Side-chain changes in a nanobody against a bacterial transcriptional regulator

The target is a bacterial transcriptional regulator, or possibly one domain of it: MSSTLEYIEFICNQIDEEWHPSYRKMFGDYFVYIRNKPIILVCDDVAYVKKLPCIASLMKDAESDIPFQGANEWYILDIEDRALVDEVVSALEKVSTVPLKRKRKKTP

The starting binder is a nanobody, numbered sequentially rather than by an antibody scheme: EVQLVESGGGVVQPGGSLRLSCAASGSISRLDELYWYRQAAGIERELIATILPLDITMYVDSVKGRFTISRDNSENTMYLQMNSLRAEDTGLYYCAAMRITGRGILEYWGQGTLVTVSS

Backbone model:
Amino acid sequence: MSSTLEYIEFICNQIDEEWHPSYRKMFGDYFVYIRNKPIILVCDDVAYVKKLPCIASLMKDAESDIPFQGANEWYILDIEDRALVDEVVSALEKVSTVPLKRKRKKTP
Amino acid sequence: EVQLVESGGGVVQPGGSLRLSCAASGSISRLDELYWYRQAAGIERELIATILPLDITMYVDSVKGRFTISRDNSENTMYLQMNSLRAEDTGLYYCAAMRITGRGILEYWGQGTLVTVSS
């Protein structure tokens, strides 16, 4: 069962407008974008964030699960905890930064 | 500023394989989201595979286990390996990409490469 649009809109409303939350449907699930970066994966009306060191302390009590077949485990995010959500999206947005400020670049 | 050009389409029998290529005129490593879409005649274009930031790959259920999306930054090329092809995979295949900038999102689309699966 895929995620409902009503739930996605609820999630976006839990996120401070300064983050410019938006969403995109992908393969029956949704990604919620934070400042145009895909940060929260929503599958079967469960919100997930990727397990990265920058949020390990914040998410120390969180449950984890596999959001879709073939994925690694992700943290389950309690979307109703607005303070936690704000801290988590802040940390993840920072490390999800793609390389753009149009300056000299080194080849990868 | 970035152009995407698909190649590798053709006619193949059911059960066969094809490898599609999507060459980028700029640096593919600066593209944030990479996509393959397909469109059968009379049907809306369908997203079938993606590479998202943090190396997340995702597929539509109908191709899962048969198709593999990948990229080679040194060759500025993205690939779609298609195995165990079926008649319903026939269609025009497009690569697409997004670049996230401080001013918004830039979209780039290829022109498409035709895949025909028939006996």
């Amino acid at each position: 069962m895929s995620s409902t649009l009503e739930y996605i809109e609820f999630i976006c409303n839990q996120i401070d407008e300064e983050w410019h939350p938006s969403y995109r449907k992908m393969f029956g699930d949704y990604f919620v974008y934070i400042r145009n970066k895909p940060i929260i994966l929503v599958c079967d009306d469960v919100a997930y964030v990727k397990k990265l060191p920058c949020i390990a302390s914040l998410m120390k009590d969180a449950e984890s699960d596999i959001p879709f077949q073939g994925a690694n485990e992700w943290y389950i995010l309690d979307i109703e905890d607005r303070a936690l959500v704000d801290e988590v999206v802040s940390a993840l947005e920072k490390v999800s930064t793609v390389p753009l400020k149009r300056k000299r670049k080194k080849t990868p | 500023e970035v152009q995407l050009v698909e190649s590798g389409g053709g006619v193949v029998q059911p059960g066969g394989s094809l490898r599609l290529s999507c060459a980028a005129s700029g640096s593919i490593s600066r593209l944030d989201e990479l996509y393959w879409y397909r469109q059968a005649a009379g049907i809306e274009r369908e997203l079938i595979a993606t590479i998202l930031p943090l190396d997340i790959t995702m597929y539509v259920d109908s191709v899962k286990g048969r198709f593999t999306i990948s990229r080679d930054n040194s060759e500025n090329t993205m690939y779609l390996q298609m195995n165990s092809l079926r008649a319903e995979d026939t269609g025009l295949y497009y690569c697409a990409a997004m670049r996230i900038t401080g001013r918004g999102i830039l979209e780039y689309w290829g022109q498409g490469t035709l895949v025909t699966v028939s006996s």

All structures and effects on binding described here are predicted by computation, and none has been measured.

Trial 1. The binder changes D32N, T57S and M58L give a variant predicted to bind more weakly than the starting design, which remains the incumbent. In CDR2, binder Met58 lies against target Phe27, Phe31 and Phe68, whereas binder Asp32 and Thr57 only graze the surface. Branched leucine may fit these rings less well than flexible methionine, but the variant cannot be placed reliably on the target, and the changes are not separated.

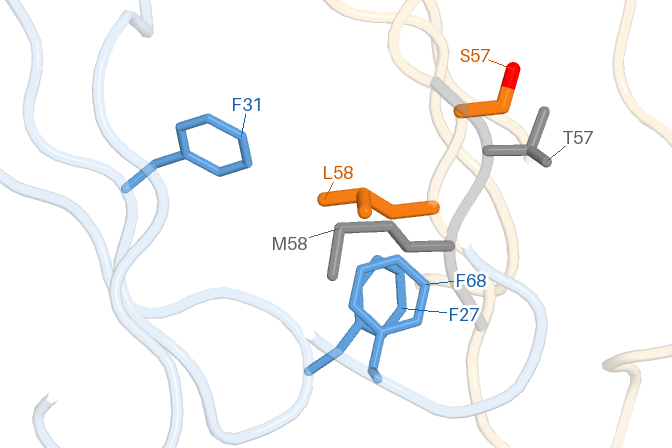
M58L and T57S near target Phe27, Phe31 and Phe68, with old side chains in gray, new ones in orange and target residues in blue. The close-ups each come from a single predicted structure, whose polar contacts are dashed; some don't hold up in repeat predictions, and the text doesn't count them.

Trial 2. With T50Y and I105L, predicted affinity is about the same, and the incumbent stays. Binder Thr50 in CDR2 rests on target Phe27, and the larger tyrosine reaches target Met26 as well. However, the binder shifts and its Leu52 loses Met26, while leucine at CDR3 position 105 gives up isoleucine's contact with target Asn36. The gains and losses may simply cancel.

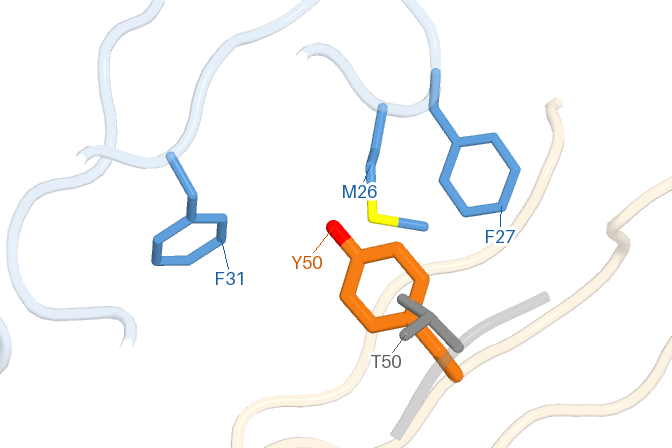
T50Y beside target Met26, Phe27 and Phe31.

Trial 3. Y35V and I100V together lower the predicted affinity. In the incumbent, Tyr35 of CDR1 hydrogen-bonds to target Arg24 and leans on target Met26, while Ile100 of CDR3 meets target Asn36. No dependable model of the new complex emerges. Valine has neither the reach nor the hydroxyl of tyrosine, which makes position 35 a plausible source of the loss.

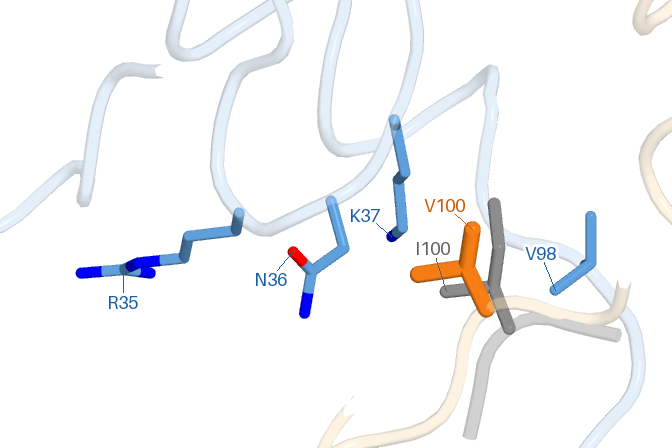
I100V, laid onto the earlier design's pose, near target Arg35, Asn36, Lys37 and Val98.

Trial 4. A variant carrying Y35L and P53V is predicted to bind worse. Leucine cannot supply the hydrogen bond from binder Tyr35 to target Arg24, and valine replaces the CDR2 proline that sits against target Pro38. The new contacts are uncertain and either change could be responsible, although removal of Tyr35 is common to this trial and the previous one.

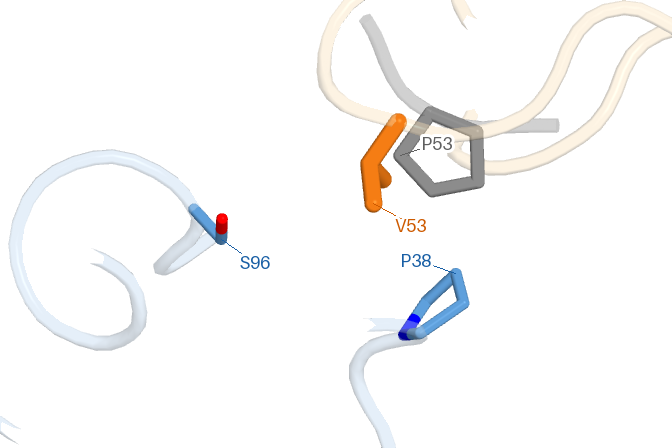
P53V beside target Pro38 and Ser96.

Trial 5. Predicted affinity is lower with Y59P and I105L. Binder Tyr59 in CDR2 only brushes target Phe27, binder Ile105 contacts target Asn36, and the variant's placement is unresolved. Since I105L was tolerated alongside T50Y, suspicion falls on the proline, which removes a backbone hydrogen-bond donor and might distort the chain next to binder Met58.

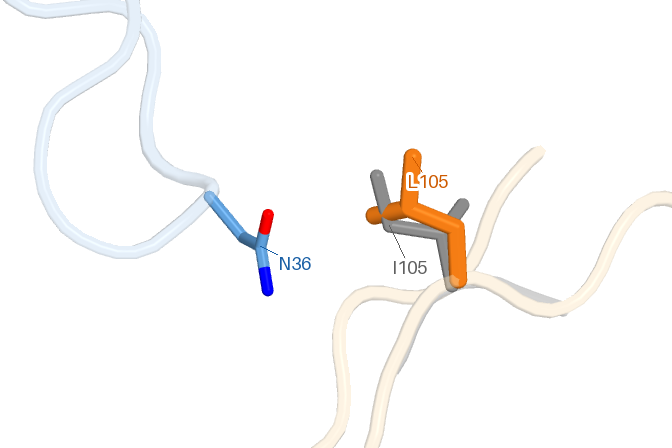
I105L, laid onto the earlier design's pose, beside target Asn36.

Trial 6. Combining M58Y with G104Q gives a design predicted to bind more weakly. Binder Gly104 in CDR3 has no lasting contact, whereas Met58 occupies the target's phenylalanine cluster. An aromatic patch need not welcome another ring, and rigid tyrosine may be too bulky here. This remains an inference, because the variant has no reliable pose and replacing glycine could also alter CDR3.

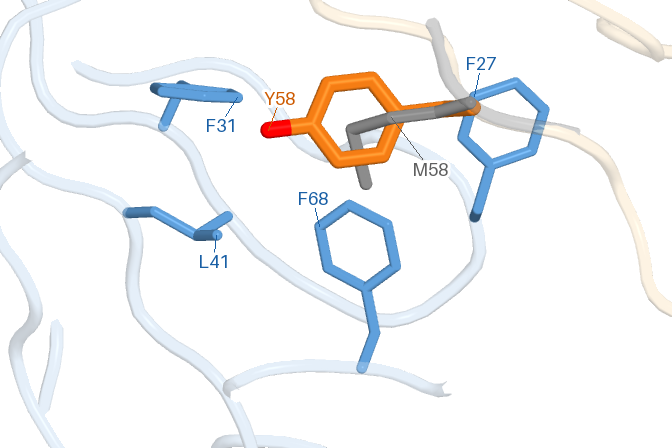
M58Y, laid onto the earlier design's pose, among target Phe27, Phe31, Leu41 and Phe68.

Trial 7. With P53S and M98R, the binder is predicted to bind more tightly, and both changes enter the incumbent. Serine keeps proline's contact with target Pro38 while allowing the CDR2 backbone more freedom. In CDR3, Met98 hardly reached target Arg24, but the new arginine lies against it. Arginine side chains can stack despite their like charges, which may apply here, though the trial does not show which change supplies the gain.

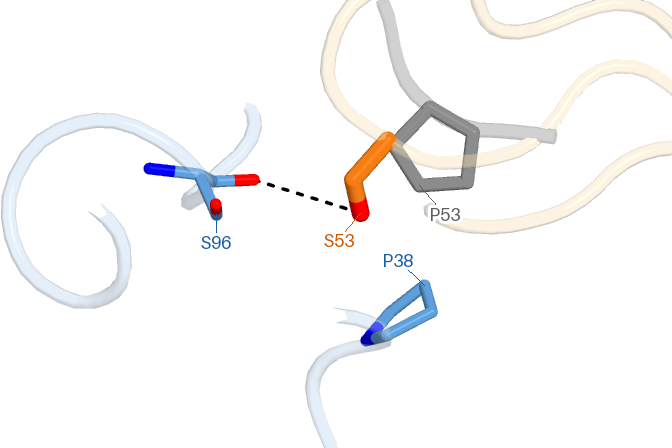
P53S next to target Pro38 and Ser96.

Trial 8. D32R and D55G make the predicted affinity far lower. In the incumbent, Asp32 of CDR1 just grazes target Val98 and Asp55 of CDR2 just grazes target Lys50. These light contacts do not explain so large a loss, and the variant cannot be positioned with confidence. Removing acidic groups and adding arginine may be unfavorable opposite a target surface bearing Arg24, Lys37 and Lys50.

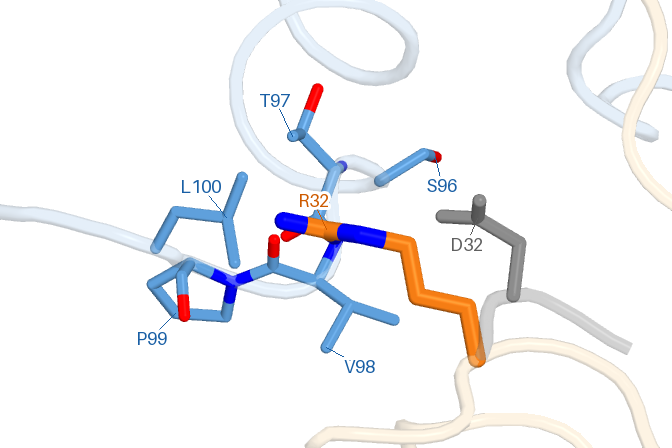
D32R, laid onto the earlier design's pose, near the target stretch from Ser96 to Leu100.

Trial 9. The CDR3 changes I100V and G102E raise the predicted affinity and are carried forward. Binder Val100 lies against target Asn36 and Lys37, as isoleucine did in the preceding incumbent, and position 102 has no persistent contact before or after. The contacts at these positions therefore leave the gain unexplained. A better fit of the smaller side chain is possible, as is longer-range attraction between glutamate and the target's basic residues.

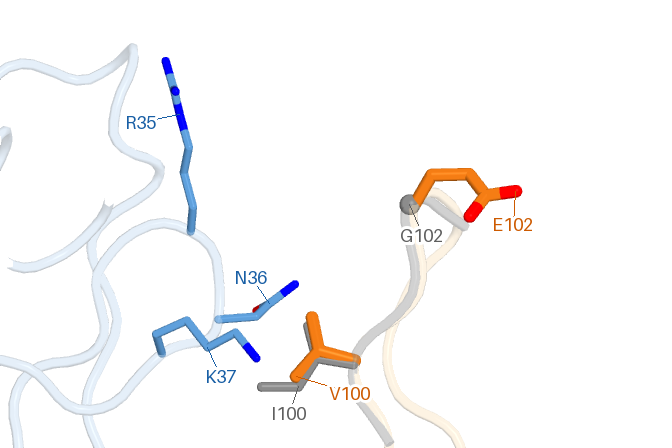
I100V and G102E near target Arg35, Asn36 and Lys37.

Trial 10. When D32N is paired with M58A, the design is predicted to bind far worse. Binder Asp32 now forms a salt bridge with target Lys37 in the incumbent, and neutral asparagine loses it. Alanine at 58 still touches target Phe27 but falls short of Phe31 and Phe68. Binder Ile56 also leaves target Phe31, although binder Leu47 gains target Met26. Both the lost charge pair and the thinner hydrophobic packing could contribute.

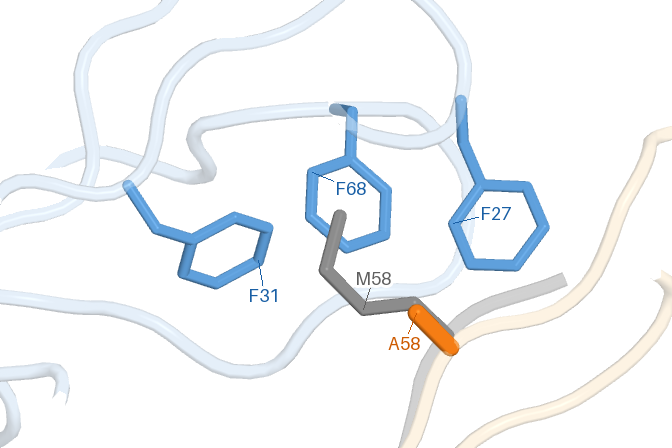
M58A facing target Phe27, Phe31 and Phe68.

Trial 11. Predicted affinity is far lower after D32N, R98M and V100I. The salt bridge to target Lys37 disappears, and binder Met98 scarcely reaches target Arg24. Binder Ile100 keeps target Asn36 but not Lys37, and binder Ile105 loses its own contact with Asn36. Each of the earlier gains is partly reversed here, so the result is consistent with a role for binder Arg98 or Val100 without isolating either.

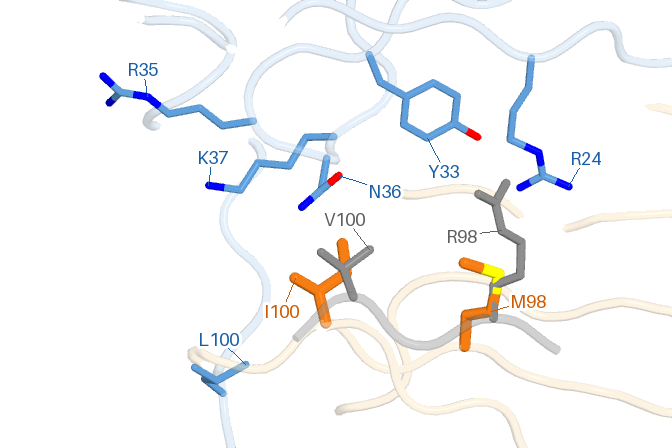
V100I and R98M with target residues including Arg24, Tyr33, Asn36 and Lys37.

Trial 12. A design with V100R and I105Q is predicted to bind far more weakly. Arginine preserves valine's contacts with target Asn36 and Lys37, but brings a positive charge close to that lysine. Glutamine at binder position 105 retains only a trace of isoleucine's contact with Asn36. Repulsion and poorer packing are both plausible causes, so the like-charge pairing accepted at binder position 98 should not be taken as a general rule.

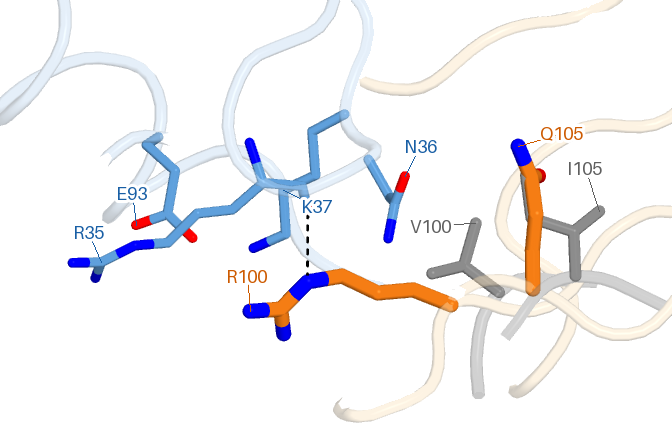
V100R and I105Q near target Arg35, Asn36, Lys37 and Glu93.

Trial 13. D32N with T57I leaves predicted affinity essentially unchanged, and neither is adopted. Binder Asn32 trades the salt bridge to target Lys37 for glancing contacts with target Ser96 and Val98. Position 57 in CDR2 skims target Phe68 with either side chain. Unless isoleucine is compensating, the salt bridge is worth little, which points to M58A in trial 10 and the CDR3 reversions in trial 11 as the larger costs.

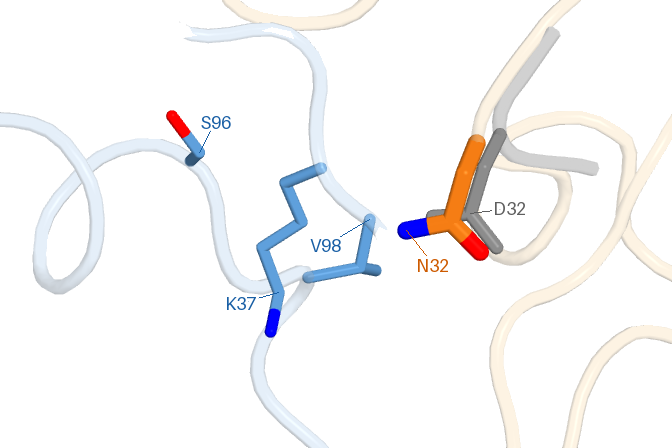
D32N near target Lys37, Ser96 and Val98.

Trial 14. With R30S and T57I, the variant is predicted to bind about as well as the incumbent, which is retained. Neither arginine nor serine at CDR1 position 30 engages the target steadily, and binder Ile57 again only skims target Phe68. Both positions appear peripheral enough to accept these differences in charge and polarity.

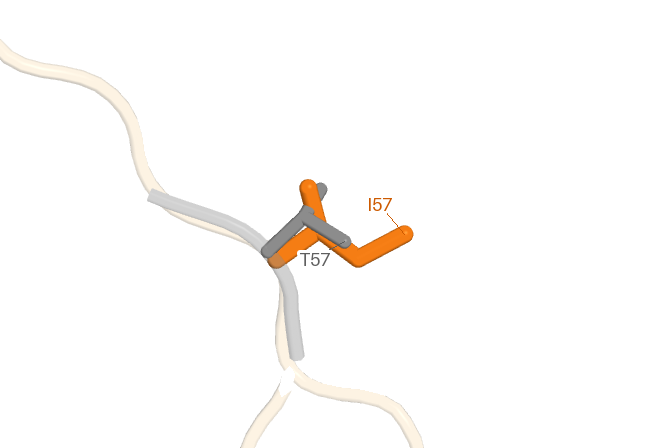
T57I on the binder, with no target residue close enough to be drawn.

Trial 15. L54H and R98F yield a much lower predicted affinity. Binder Leu54 in CDR2 nestles against target Leu52, Val95 and Ser96, and makes a backbone hydrogen bond with target Lys50. The more polar histidine may suit this largely aliphatic patch poorly, while phenylalanine may not reproduce the fit of binder Arg98 against target Arg24. No trustworthy pose is available for the variant, and the loss cannot be divided between the changes.

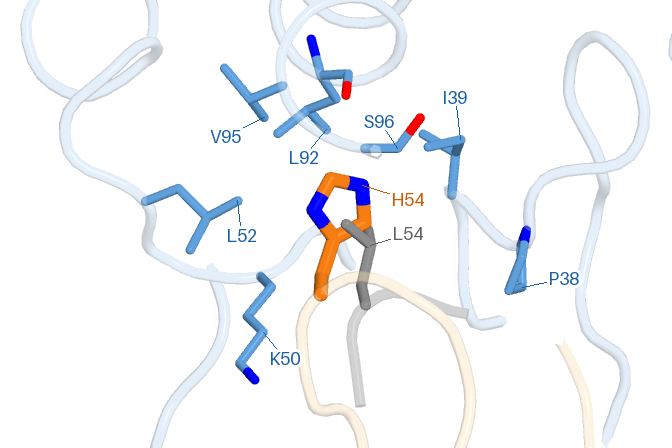
L54H among target residues including Lys50, Leu52, Val95 and Ser96.

Trial 16. The combination of R30S, E33D and T57I is predicted to bind better and becomes the incumbent. Because R30S and T57I made no clear difference in trial 14, the gain can be traced to E33D in this background. Binder Glu33 in CDR1 formed a salt bridge with target Arg24, and both hydrogen-bonded to and lay against target Tyr33. Aspartate, shorter by a methylene, only grazes target Tyr33 and Pro38. Meanwhile, binder framework Tyr37 gains a hydrogen bond to Arg24, and binder Asp55 gains a backbone hydrogen bond with target Lys50. The shorter side chain may let the surrounding interface settle in a way that outweighs the lost salt bridge.

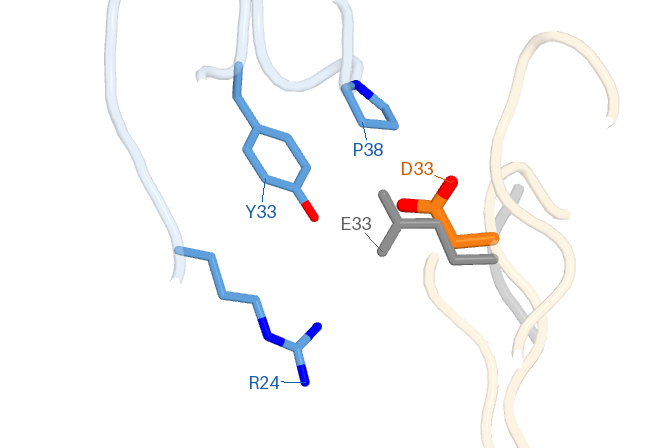
E33D beside target Arg24, Tyr33 and Pro38.

Trial 17. After T50R and D55G, the binder is predicted to bind much more weakly. The incumbent's Thr50 lies against target Met26 and Phe27, and its Asp55 has the backbone bond with target Lys50. The variant's contacts cannot be established. Tyrosine was tolerated at 50, so burying a charge seems a likelier problem than size alone. Glycine at 55 may also loosen CDR2, and it featured in the large predicted loss of trial 8 as well.

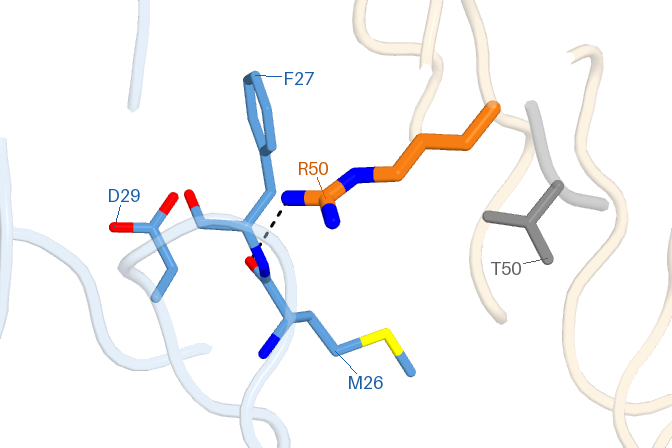
T50R near target Met26, Phe27 and Asp29.

Trial 18. Predicted affinity is lower with D32N and R98M. Binder Asn32 exchanges the salt bridge to target Lys37 for contact with target Val98, and binder Met98 only brushes target Tyr33, where arginine stood close to target Arg24. Binder Asp33 gains a hydrogen bond to Tyr33, but binder Asp55 loses its backbone bond with target Lys50 and binder Val100 parts from Lys37. Since D32N was tolerated in trial 13, on an earlier incumbent, removal of Arg98 is the likelier cause.

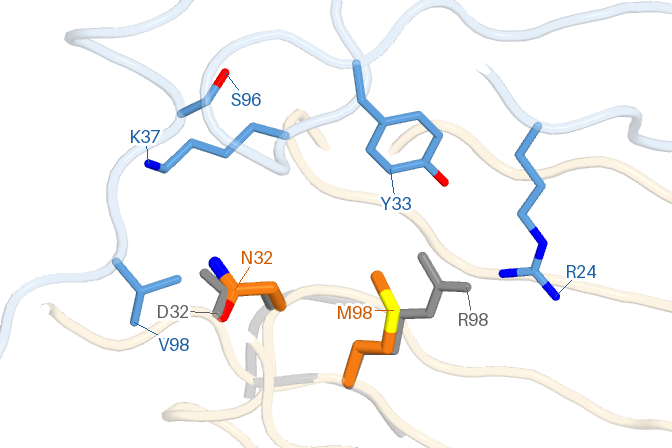
D32N and R98M with target Arg24, Tyr33, Lys37, Ser96 and Val98.

Trial 19. Y35F and G104N produce a variant predicted to bind worse, so the incumbent stands. Lacking the hydroxyl, binder Phe35 loses the hydrogen bond to target Arg24 and makes only faint contact with target Met26. Binder position 104 has no stable contact in either form. The missing bond is an explanation that also fits valine and leucine at 35, although both trials that replace Gly104 lower predicted affinity too.

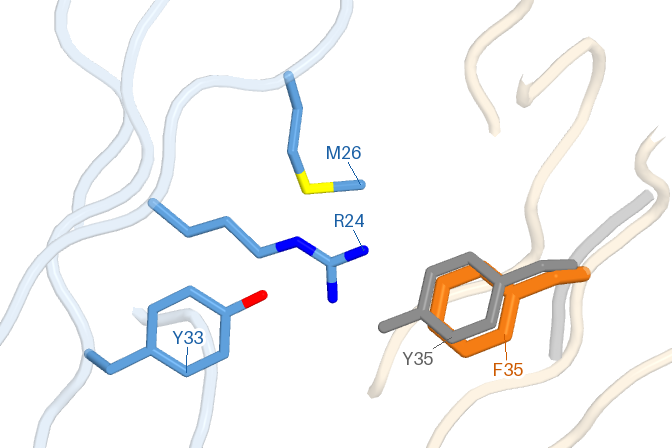
Y35F beside target Arg24, Met26 and Tyr33.

The best design overall is the incumbent from trial 16, carrying R30S, E33D, P53S, T57I, M98R, I100V and G102E. It is predicted to bind far more tightly than the starting design, and its interface is modelled with moderate confidence.

Its sequence is: EVQLVESGGGVVQPGGSLRLSCAASGSISSLDDLYWYRQAAGIERELIATILSLDIIMYVDSVKGRFTISRDNSENTMYLQMNSLRAEDTGLYYCAARRVTERGILEYWGQGTLVTVSS

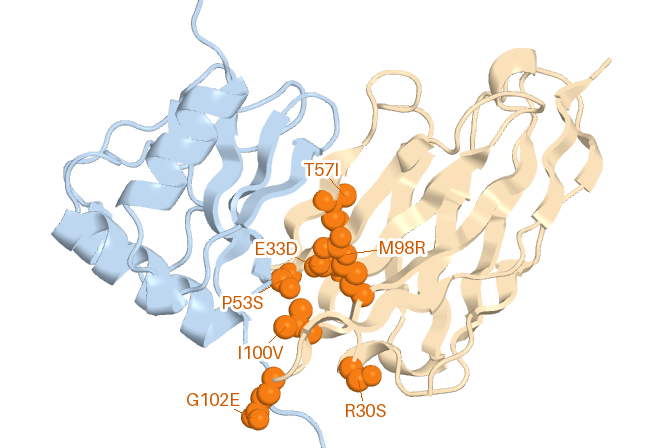
The whole final complex, with the target in pale blue, the binder in pale orange and the side chains that differ from the start as orange spheres.

The predictions favor a binder that covers the target's hydrophobic surface with CDR2 and the nearby framework. Binder Leu47, Thr50, Leu52, Ile56, Met58 and Val60 together meet target Met26, Phe27, Phe31, Phe68 and Trp74, with long, flexible methionine apparently preferred at 58. Binder Leu54 extends this aliphatic packing to target Leu52 and Val95, while the CDR2 backbone bonds with target Lys50.

Around target Arg24, the favored arrangement has hydrogen-bonding tyrosines at binder positions 35 and 37, a short aspartate at 33 and, despite its charge, arginine at 98. Against target Asn36 and Lys37, it has aliphatic side chains, binder Val100 and Ile105. Binder Ser53 and Glu102 accompany predicted gains without being tested separately, and the salt bridge from binder Asp32 appears dispensable in at least one background.

The predictions argue against arginine at binder positions 32, 50 or 100, histidine at 54, glycine at 55, proline at 59, and replacement of Tyr35, Met58, Arg98 or Gly104. Each of these cautions rests on changes made in combination, and they are firmest at 35, 58 and 98, where several variants agree.